# Fitting a nanobody to an acidic site on a capsular biosynthesis protein

A surface rich in carboxylates poses a chemical problem: these groups are well solvated, and a binder that covers them must repay the lost water with hydrogen bonds, salt bridges or close packing. The site studied here, on a capsular biosynthesis protein from Phycisphaerae (possibly one domain of it), consisted mostly of loops, with aspartates and glutamates set among a few nonpolar side chains.

Target sequence: MARQKSIMVDLDGVLCSEEAFHDRPLAQPLPGAQDAVRRLRAAGYIVVIYTARSWGEYRVTRQWLDDHGFEYDGLHMGKPVADYWIDDRAIAFTSWTEALPKIPGLQA

Starting nanobody (VHH): EVQLVESGGGLVQTGDSLRLSCAASGSTLTNYSAAWFRQAPGKQRELVARVLSSGSPSYADFAKVRFTISRDTAKQTVYLQMSSLRPEDTAVYYCAVHVRHREYWGQGTQVTVSS

Co-folded model of the target and the binder:
């Protein structure tokens, strides 16, 4: 029973620049990322950031998100790394300009 | 699926300049970082220069004045401009790229600086 909408949002390459492990503190938000998260929440989505970063990086990652003004509902670490995902509820990300119109409630 | 090929190495004299190139193929690269490493015989591989996915470069201390990392995203190519070369710069130079949580490495290009 899906009474509340939810959306899983990747971190590296989606909300921030994807840097090598030791350079992650230097990652920068991608264009429109903070605004996109705010708009998702305003449209009624529970926004969970789902990242391949390990649970050992939880506190540093949470601090980075907070320092950059992201207003999200949850942070889940340990997303498996895979070459491809086959899923009927996925949006292939290239930019927030292209992604937002594909999300119900954020069209136009 | 990303393949990296370095070029531009060779035998040069002390004081010369060289430009190393690292061409990426196999996939269109977005949101990637790149680096140059080097390894001299009998020594551990060491970082020379890095350019973040966001575009900011950084350098090892020995490279800060003499070397410049850059990239041409349209050509999917990473460069290392080396100037004022010294015999201690003799090494195999490797290009590395980080993208989509994976690290890719080239085969290396030999740079030899004679005194």
């Amino acid at each position: 029973m899906a009474r509340q909408k939810s959306i899983m949002v990747d971190l590296d390459g989606v909300l921030c620049s994807e840097e090598a492990f030791h350079d992650r503190p230097l990652a920068q938000p991608l264009p429109g990322a903070q605004d996109a998260v705010r708009r998702l929440r305003a449209a009624g989505y529970i926004v969970v950031i789902y990242t391949a970063r390990s649970w050992g990086e939880y506190r540093v990652t949470r601090q980075w998100l907070d320092d950059h003004g992201f207003e999200y509902d949850g942070l889940h670490m340990g997303k498996p790394v895979a070459d491809y995902w086959i899923d009927d509820r996925a949006i292939a990300f290239t930019s927030w300009t292209e992604a937002l119109p594909k999300i119900p409630g954020l069209q136009a | 699926e990303v393949q990296l090929v370095e070029s531009g190495g060779g035998l040069v004299q002390t004081g010369d300049s060289l430009r190393l190139s690292c061409a990426a193929s196999g996939s269109t690269l977005t949101n990637y970082s790149a680096a140059w490493f080097r390894q001299a015989p009998g020594k551990q591989r060491e970082l020379v220069a890095r350019v973040l996915s966001s575009g900011s470069p950084s350098y090892a201390d020995f490279a800060k004045v003499r070397f410049t990392i850059s990239r041409d995203t349209a050509k999917q190519t990473v460069y290392l401009q080396m100037s004022s070369l010294r015999p201690e710069d003799t090494a195999v130079y490797y290009c590395a790229v980080h993208v989509r949580h994976r690290e890719y490495w080239g085969q290396g290009t030999q740079v030899t600086v004679s005194s």

All structures and binding outcomes below were predicted computationally, and none was measured. Residues are numbered sequentially along each chain, without an antibody numbering scheme.

The starting nanobody bound mainly through its second and third complementarity-determining regions (CDR2 and CDR3). Its Arg50 and Arg102 formed salt bridges with target Asp23 and Asp83, respectively, while its backbone hydrogen-bonded to target Glu18 and Glu19. Each variant was made from, and compared with, the running best, initially this design.

## 1. H101R

The H101R replacement was predicted to weaken the interaction and was not kept. In CDR3, His101 had rested against target Asp12, Ala52 and Val81, with a backbone hydrogen bond to Glu18. The arginine variant could not be placed reliably, suggesting that positive charge alone was insufficient here.

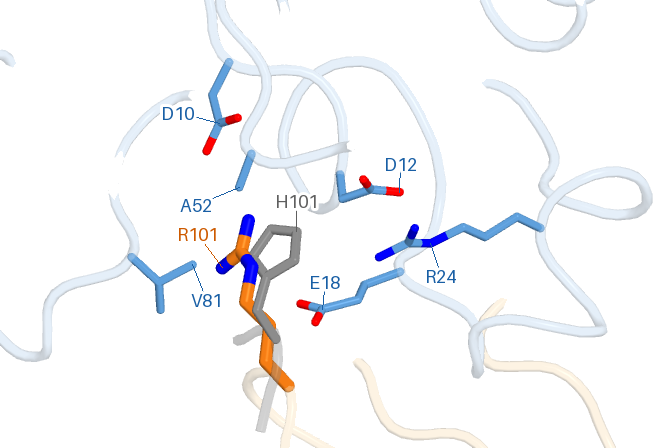
H101R near target Asp12, Ala52 and Val81, with the old side chain in gray, the new one in orange and target residues in blue. Throughout, dashed lines are the polar contacts of just the one model drawn; the discussion ignores those that don't recur across predictions.

## 2. H98E and H101R

Much weaker binding was computed for H98E with H101R. His98 in CDR3 had hydrogen-bonded to target Glu18 and lain along Glu18, Glu19 and Ala20. No dependable complex emerged. A carboxylate there would plausibly be repelled, which may explain why the pair fared worse than H101R alone.

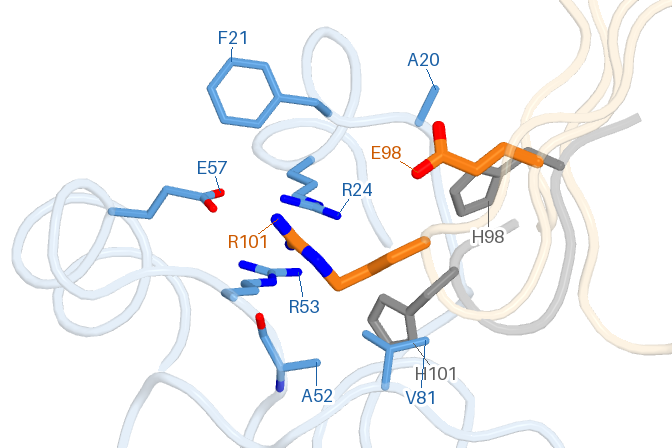
H98E and H101R, with target Ala20, Arg24, Ala52 and Val81.

## 3. L52Q

L52Q seemed to diminish predicted affinity sharply. Leu52 in CDR2 had fitted against target Glu19, Asp23 and Leu26, whereas the glutamine variant had no well-defined binding mode. A polar amide probably made a poor partner for the target's leucine and the aliphatic parts of its acidic residues.

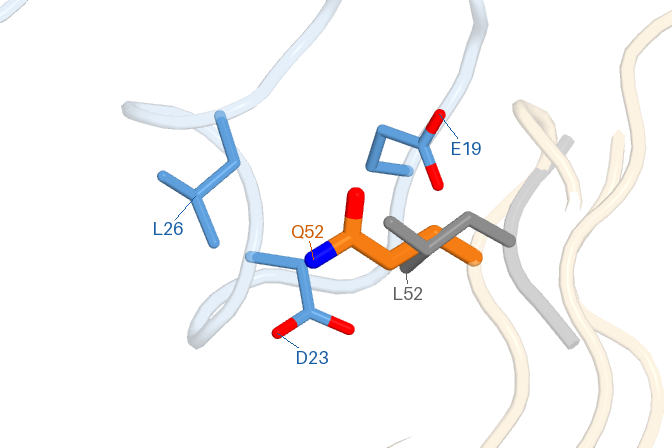
L52Q beside target Glu19, Asp23 and Leu26.

## 4. N31L and L52F

Adding N31L and L52F was expected to make binding far weaker. Asn31 in CDR1 had only grazed target Gly13 and Glu18, while the binder's Leu52 had been closely packed. The new arrangement was uncertain. Phenylalanine may have been too bulky, but neither replacement was tested alone.

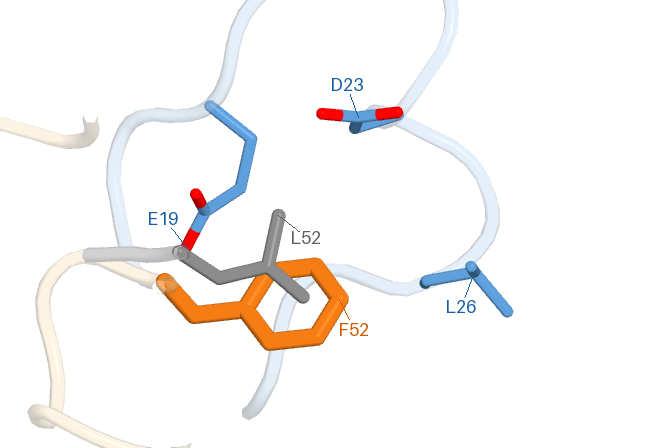
L52F beside target Glu19, Asp23 and Leu26.

## 5. S33W and H101K

With S33W and H101K, the modelled nanobody appeared to bind more tightly. Ser33 in CDR1 had scarcely reached the target, but tryptophan lay against target Glu19, Ala20 and Asp23 and hydrogen-bonded to Asp23. An indole can cover surface while offering its NH to a carboxylate.

The binder's Lys101 gave up histidine's packing against target Asp12 and Ala52, gaining a salt bridge with Asp10 and a hydrogen bond to the Asp12 backbone. Contacts with target Glu18 and Val81 persisted. Either replacement could have driven the gain, and both were carried into the new running best.

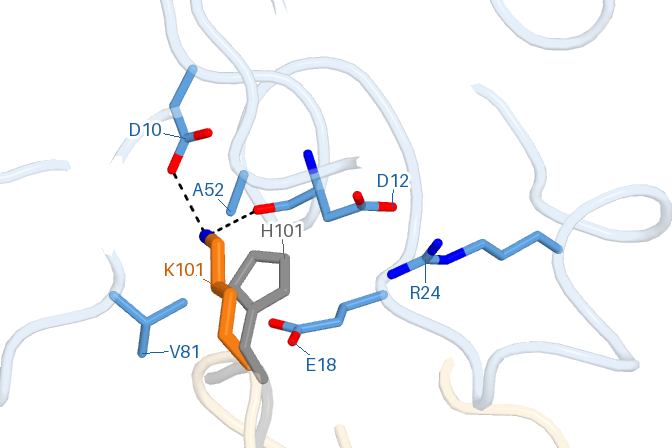
H101K among target Asp10, Asp12, Glu18 and Val81.

## 6. S53G

For the S53G variant, binding was expected to be weaker than the running best's. Glycine preserved this CDR2 position's backbone hydrogen bond to target Glu19, but the binder's His98 lost its hydrogen bond to target Glu18. A more flexible loop may have unsettled the neighbouring interface.

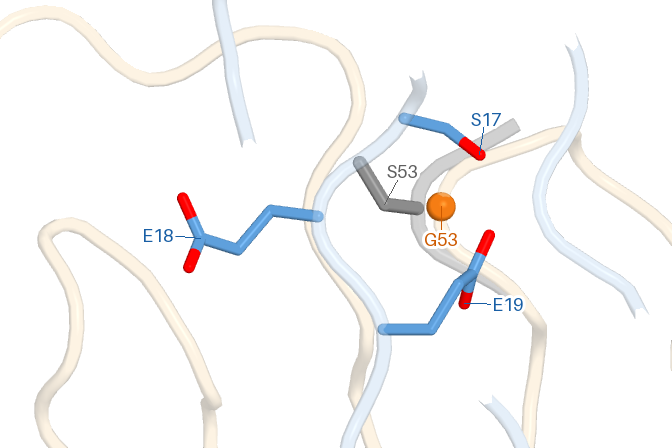
S53G beside target Ser17, Glu18 and Glu19.

## 7. S54P and R102Y

Together, S54P and R102Y greatly weakened the predicted interaction. Ser54 in CDR2 had touched target Gln28 and made a backbone hydrogen bond to Glu19, while Arg102 in CDR3 had paired with target Asp83. The variant could not be positioned with confidence. Proline lacks a backbone NH and tyrosine lacks a positive charge, so either could have been responsible.

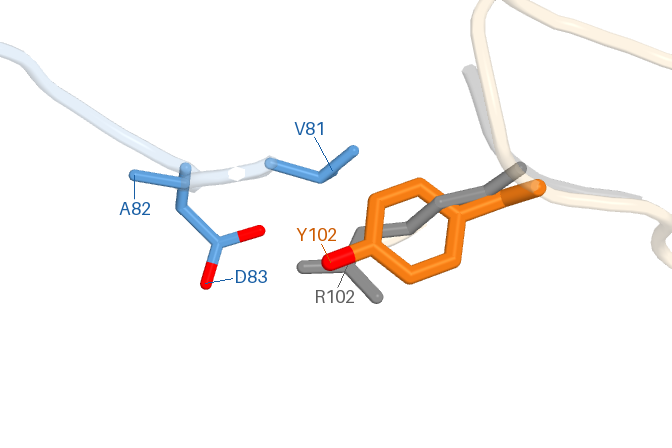
R102Y near target Val81, Ala82 and Asp83, with the variant superimposed on the earlier design's pose.

## 8. H98Y and K101R

Weaker binding was computed for H98Y with K101R. The binder's Tyr98 still lay along target Glu18, Glu19 and Ala20 but lacked histidine's hydrogen bond. Its Arg101 kept the backbone bond to target Glu18 and contacted Ala52 and Val81, yet lost lysine's links to Asp10 and Asp12. The missing polar contacts probably mattered, although the two effects could not be separated.

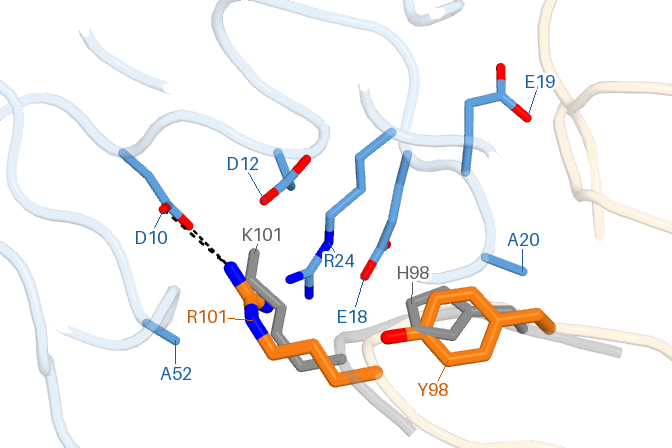
H98Y and K101R, with target Asp10, Asp12, Glu18, Glu19 and Ala20.

## 9. S53R and R100E

S53R with R100E seemed to reduce modelled affinity severely. The binder's Ser53 and Arg100 had bonded through their backbones to target Glu19 and Glu18, respectively, and no trustworthy geometry remained. Arginine may have crowded CDR2, or the charge reversal in CDR3 may have been repelled by the acidic site.

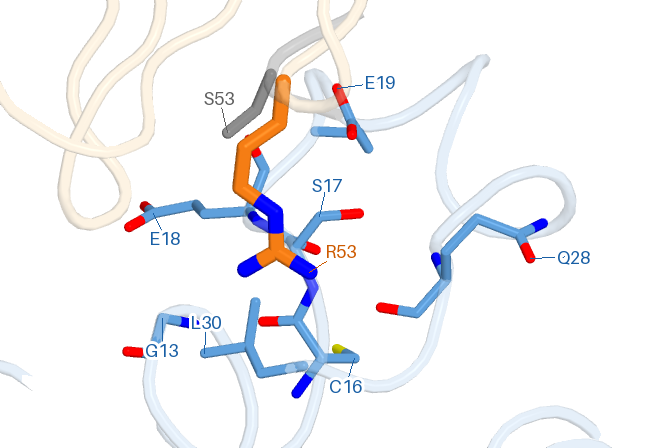
S53R near target Ser17, Glu18, Glu19 and Gln28, with the variant overlaid on the earlier design's pose.

## 10. E103V

Introducing E103V was predicted to make binding much weaker. Glu103 in CDR3 had merely brushed target Ala20, yet the valine variant had no reliable placement. The contacts did not explain this loss.

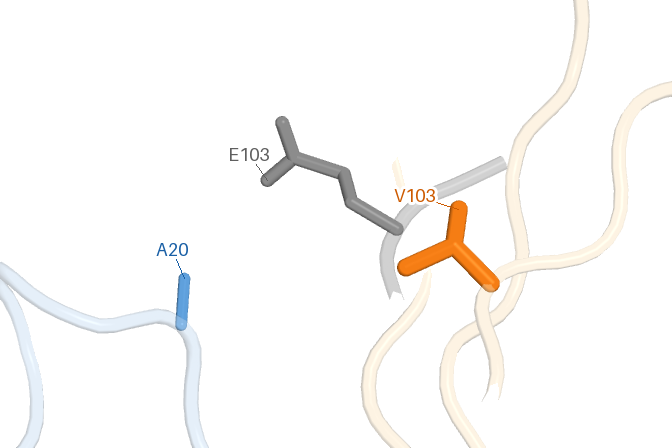
E103V beside target Ala20.

## 11. W33T and H98Y

With W33T and H98Y, the nanobody appeared to bind far less tightly in the prediction, and its orientation was unresolved. Threonine was probably too short to reproduce the packing of binder Trp33 or its hydrogen bond to target Asp23. Tyrosine at binder position 98 had lacked the bond to target Glu18 in variant 8 and may also have contributed.

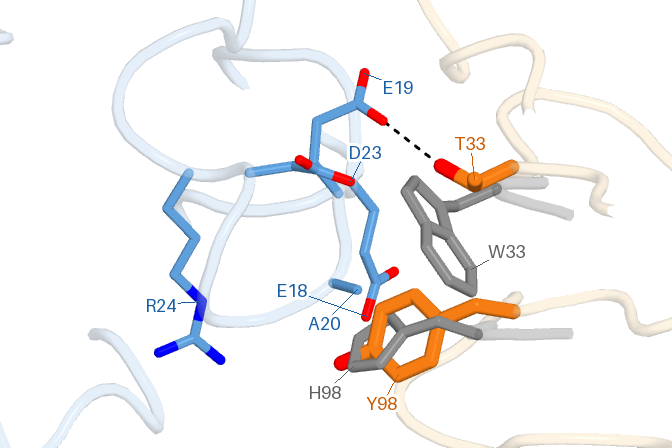
W33T and H98Y, with target Glu18, Glu19, Ala20 and Asp23.

## 12. S53L

For the S53L variant, expected binding fell far below the running best's. The binder's Ser53 had supplied a backbone hydrogen bond to target Glu19, and leucine yielded no convincing complex. Considered alongside glycine and arginine, this suggested that the position suited a small residue that still restrained the backbone.

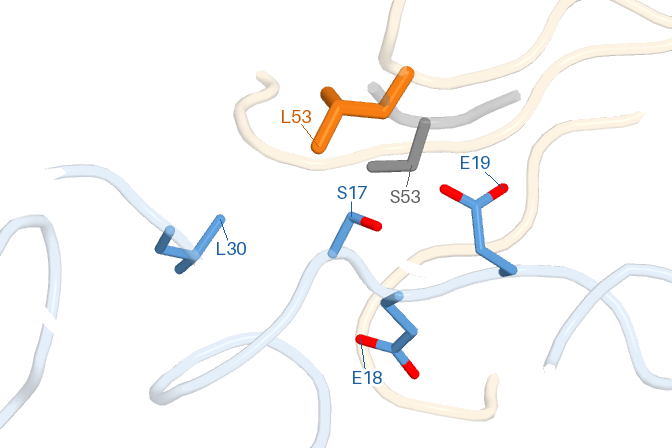
S53L beside target Ser17, Glu18, Glu19 and Leu30.

## 13. R100P

R100P weakened the computed interaction substantially, leaving the bound geometry in doubt. The binder's Arg100 had hydrogen-bonded through its backbone to target Glu18. Proline cannot donate such a bond and may also have distorted CDR3.

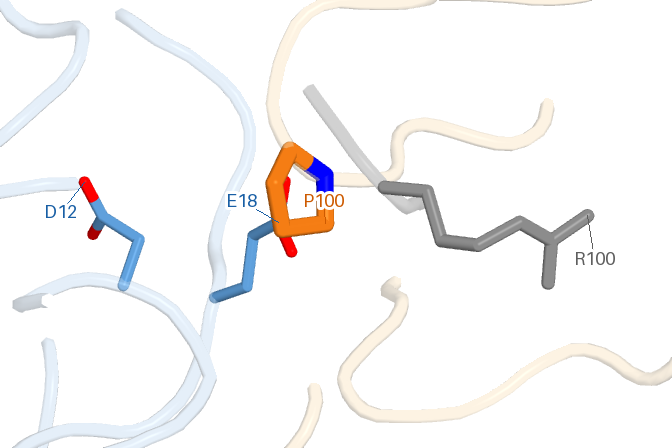
R100P near target Asp12 and Glu18, with the variant superimposed on the earlier design's pose.

## 14. W33K and L52Y

Far weaker binding was computed for W33K with L52Y. The binder's Trp33 and Leu52 had both pressed against target Glu19 and Asp23, and the contacts of their replacements could not be established. Lysine offered a complementary charge but no broad ring, while tyrosine, like phenylalanine, may have been too large. Their separate costs remained unknown.

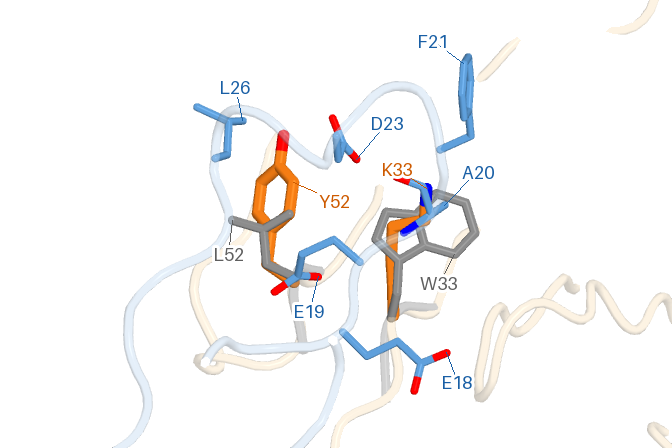
W33K and L52Y near target Glu19, Ala20, Asp23 and Leu26, with the variant overlaid on the earlier design's pose.

## 15. K101Y

K101Y seemed to enhance predicted affinity, and this variant became the running best. Tyrosine surrendered lysine's salt bridge with target Asp10 and its bond to the Asp12 backbone. Instead it hydrogen-bonded to target Asp12 and settled against Asp12, Ala52 and Val81, retaining the backbone bond to Glu18. A ring with a polar tip apparently suited this partly acidic, partly nonpolar patch better than a flexible cation did.

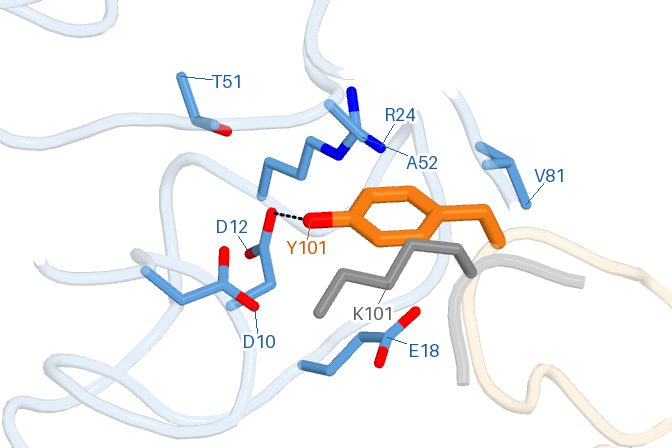
K101Y among target Asp10, Asp12, Ala52 and Val81.

## 16. R102K

Adding R102K was expected to leave binding about the same, and arginine was retained. The binder's Arg102 had formed a salt bridge with target Asp83, whereas lysine made no persistent contact. That bridge therefore seemed dispensable, at least while a positive charge remained.

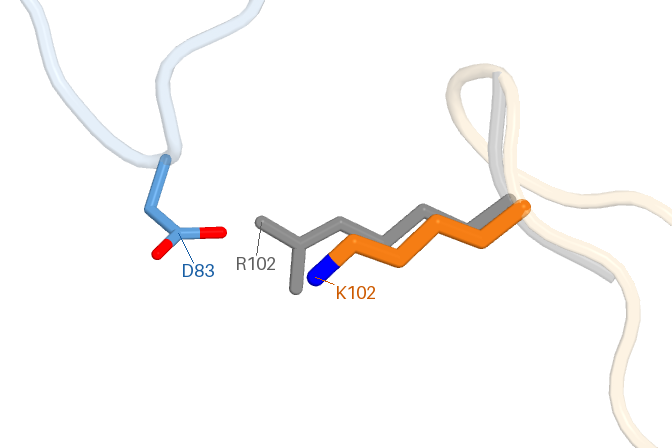
R102K beside target Asp83.

## What the predictions favored

The best design overall was variant 15, which differed from the start by S33W and H101Y. It was predicted to bind far better than the starting nanobody, and its interface was modelled with moderate confidence.

Final sequence: EVQLVESGGGLVQTGDSLRLSCAASGSTLTNYWAAWFRQAPGKQRELVARVLSSGSPSYADFAKVRFTISRDTAKQTVYLQMSSLRPEDTAVYYCAVHVRYREYWGQGTQVTVSS

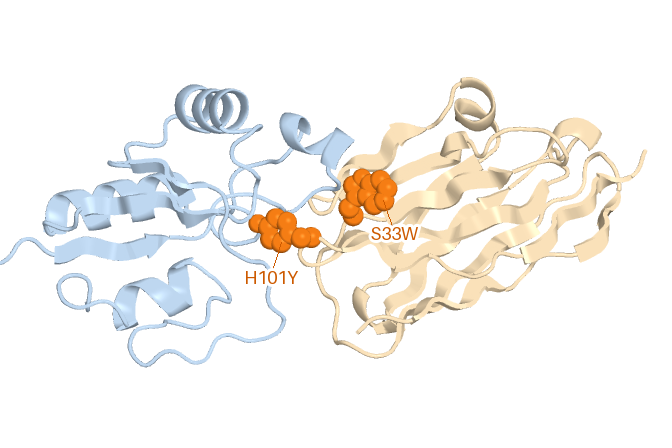
The whole final complex, with the target in pale blue, the binder in pale orange and the side chains that differ from the start as orange spheres.

The predictions favored aromatic side chains able to both pack and hydrogen-bond. The clearest case was binder Tyr101 against target Asp12, Ala52 and Val81. Trp33 at target Asp23 and His98 at target Glu18 fitted the same pattern, although neither was changed alone. In CDR2, they favored an aliphatic leucine at position 52 and a small serine at 53. The backbones of binder Ser53, Ser54 and Arg100 held the target's paired glutamates, and Arg50, which was never varied, kept its salt bridge with target Asp23. Binder position 102 accepted either arginine or lysine.

The predictions disfavored arginine at binder position 101, glutamine at 52, glycine or leucine at 53, proline at 100 and, for unexplained reasons, valine at 103. Paired replacements also cautioned against large rings at 52, proline at 54, loss of the indole at 33 and new carboxylates at 98 or 100. Despite its acidity, the site appeared to reward close packing with well-placed hydrogen bond donors more than added positive charge.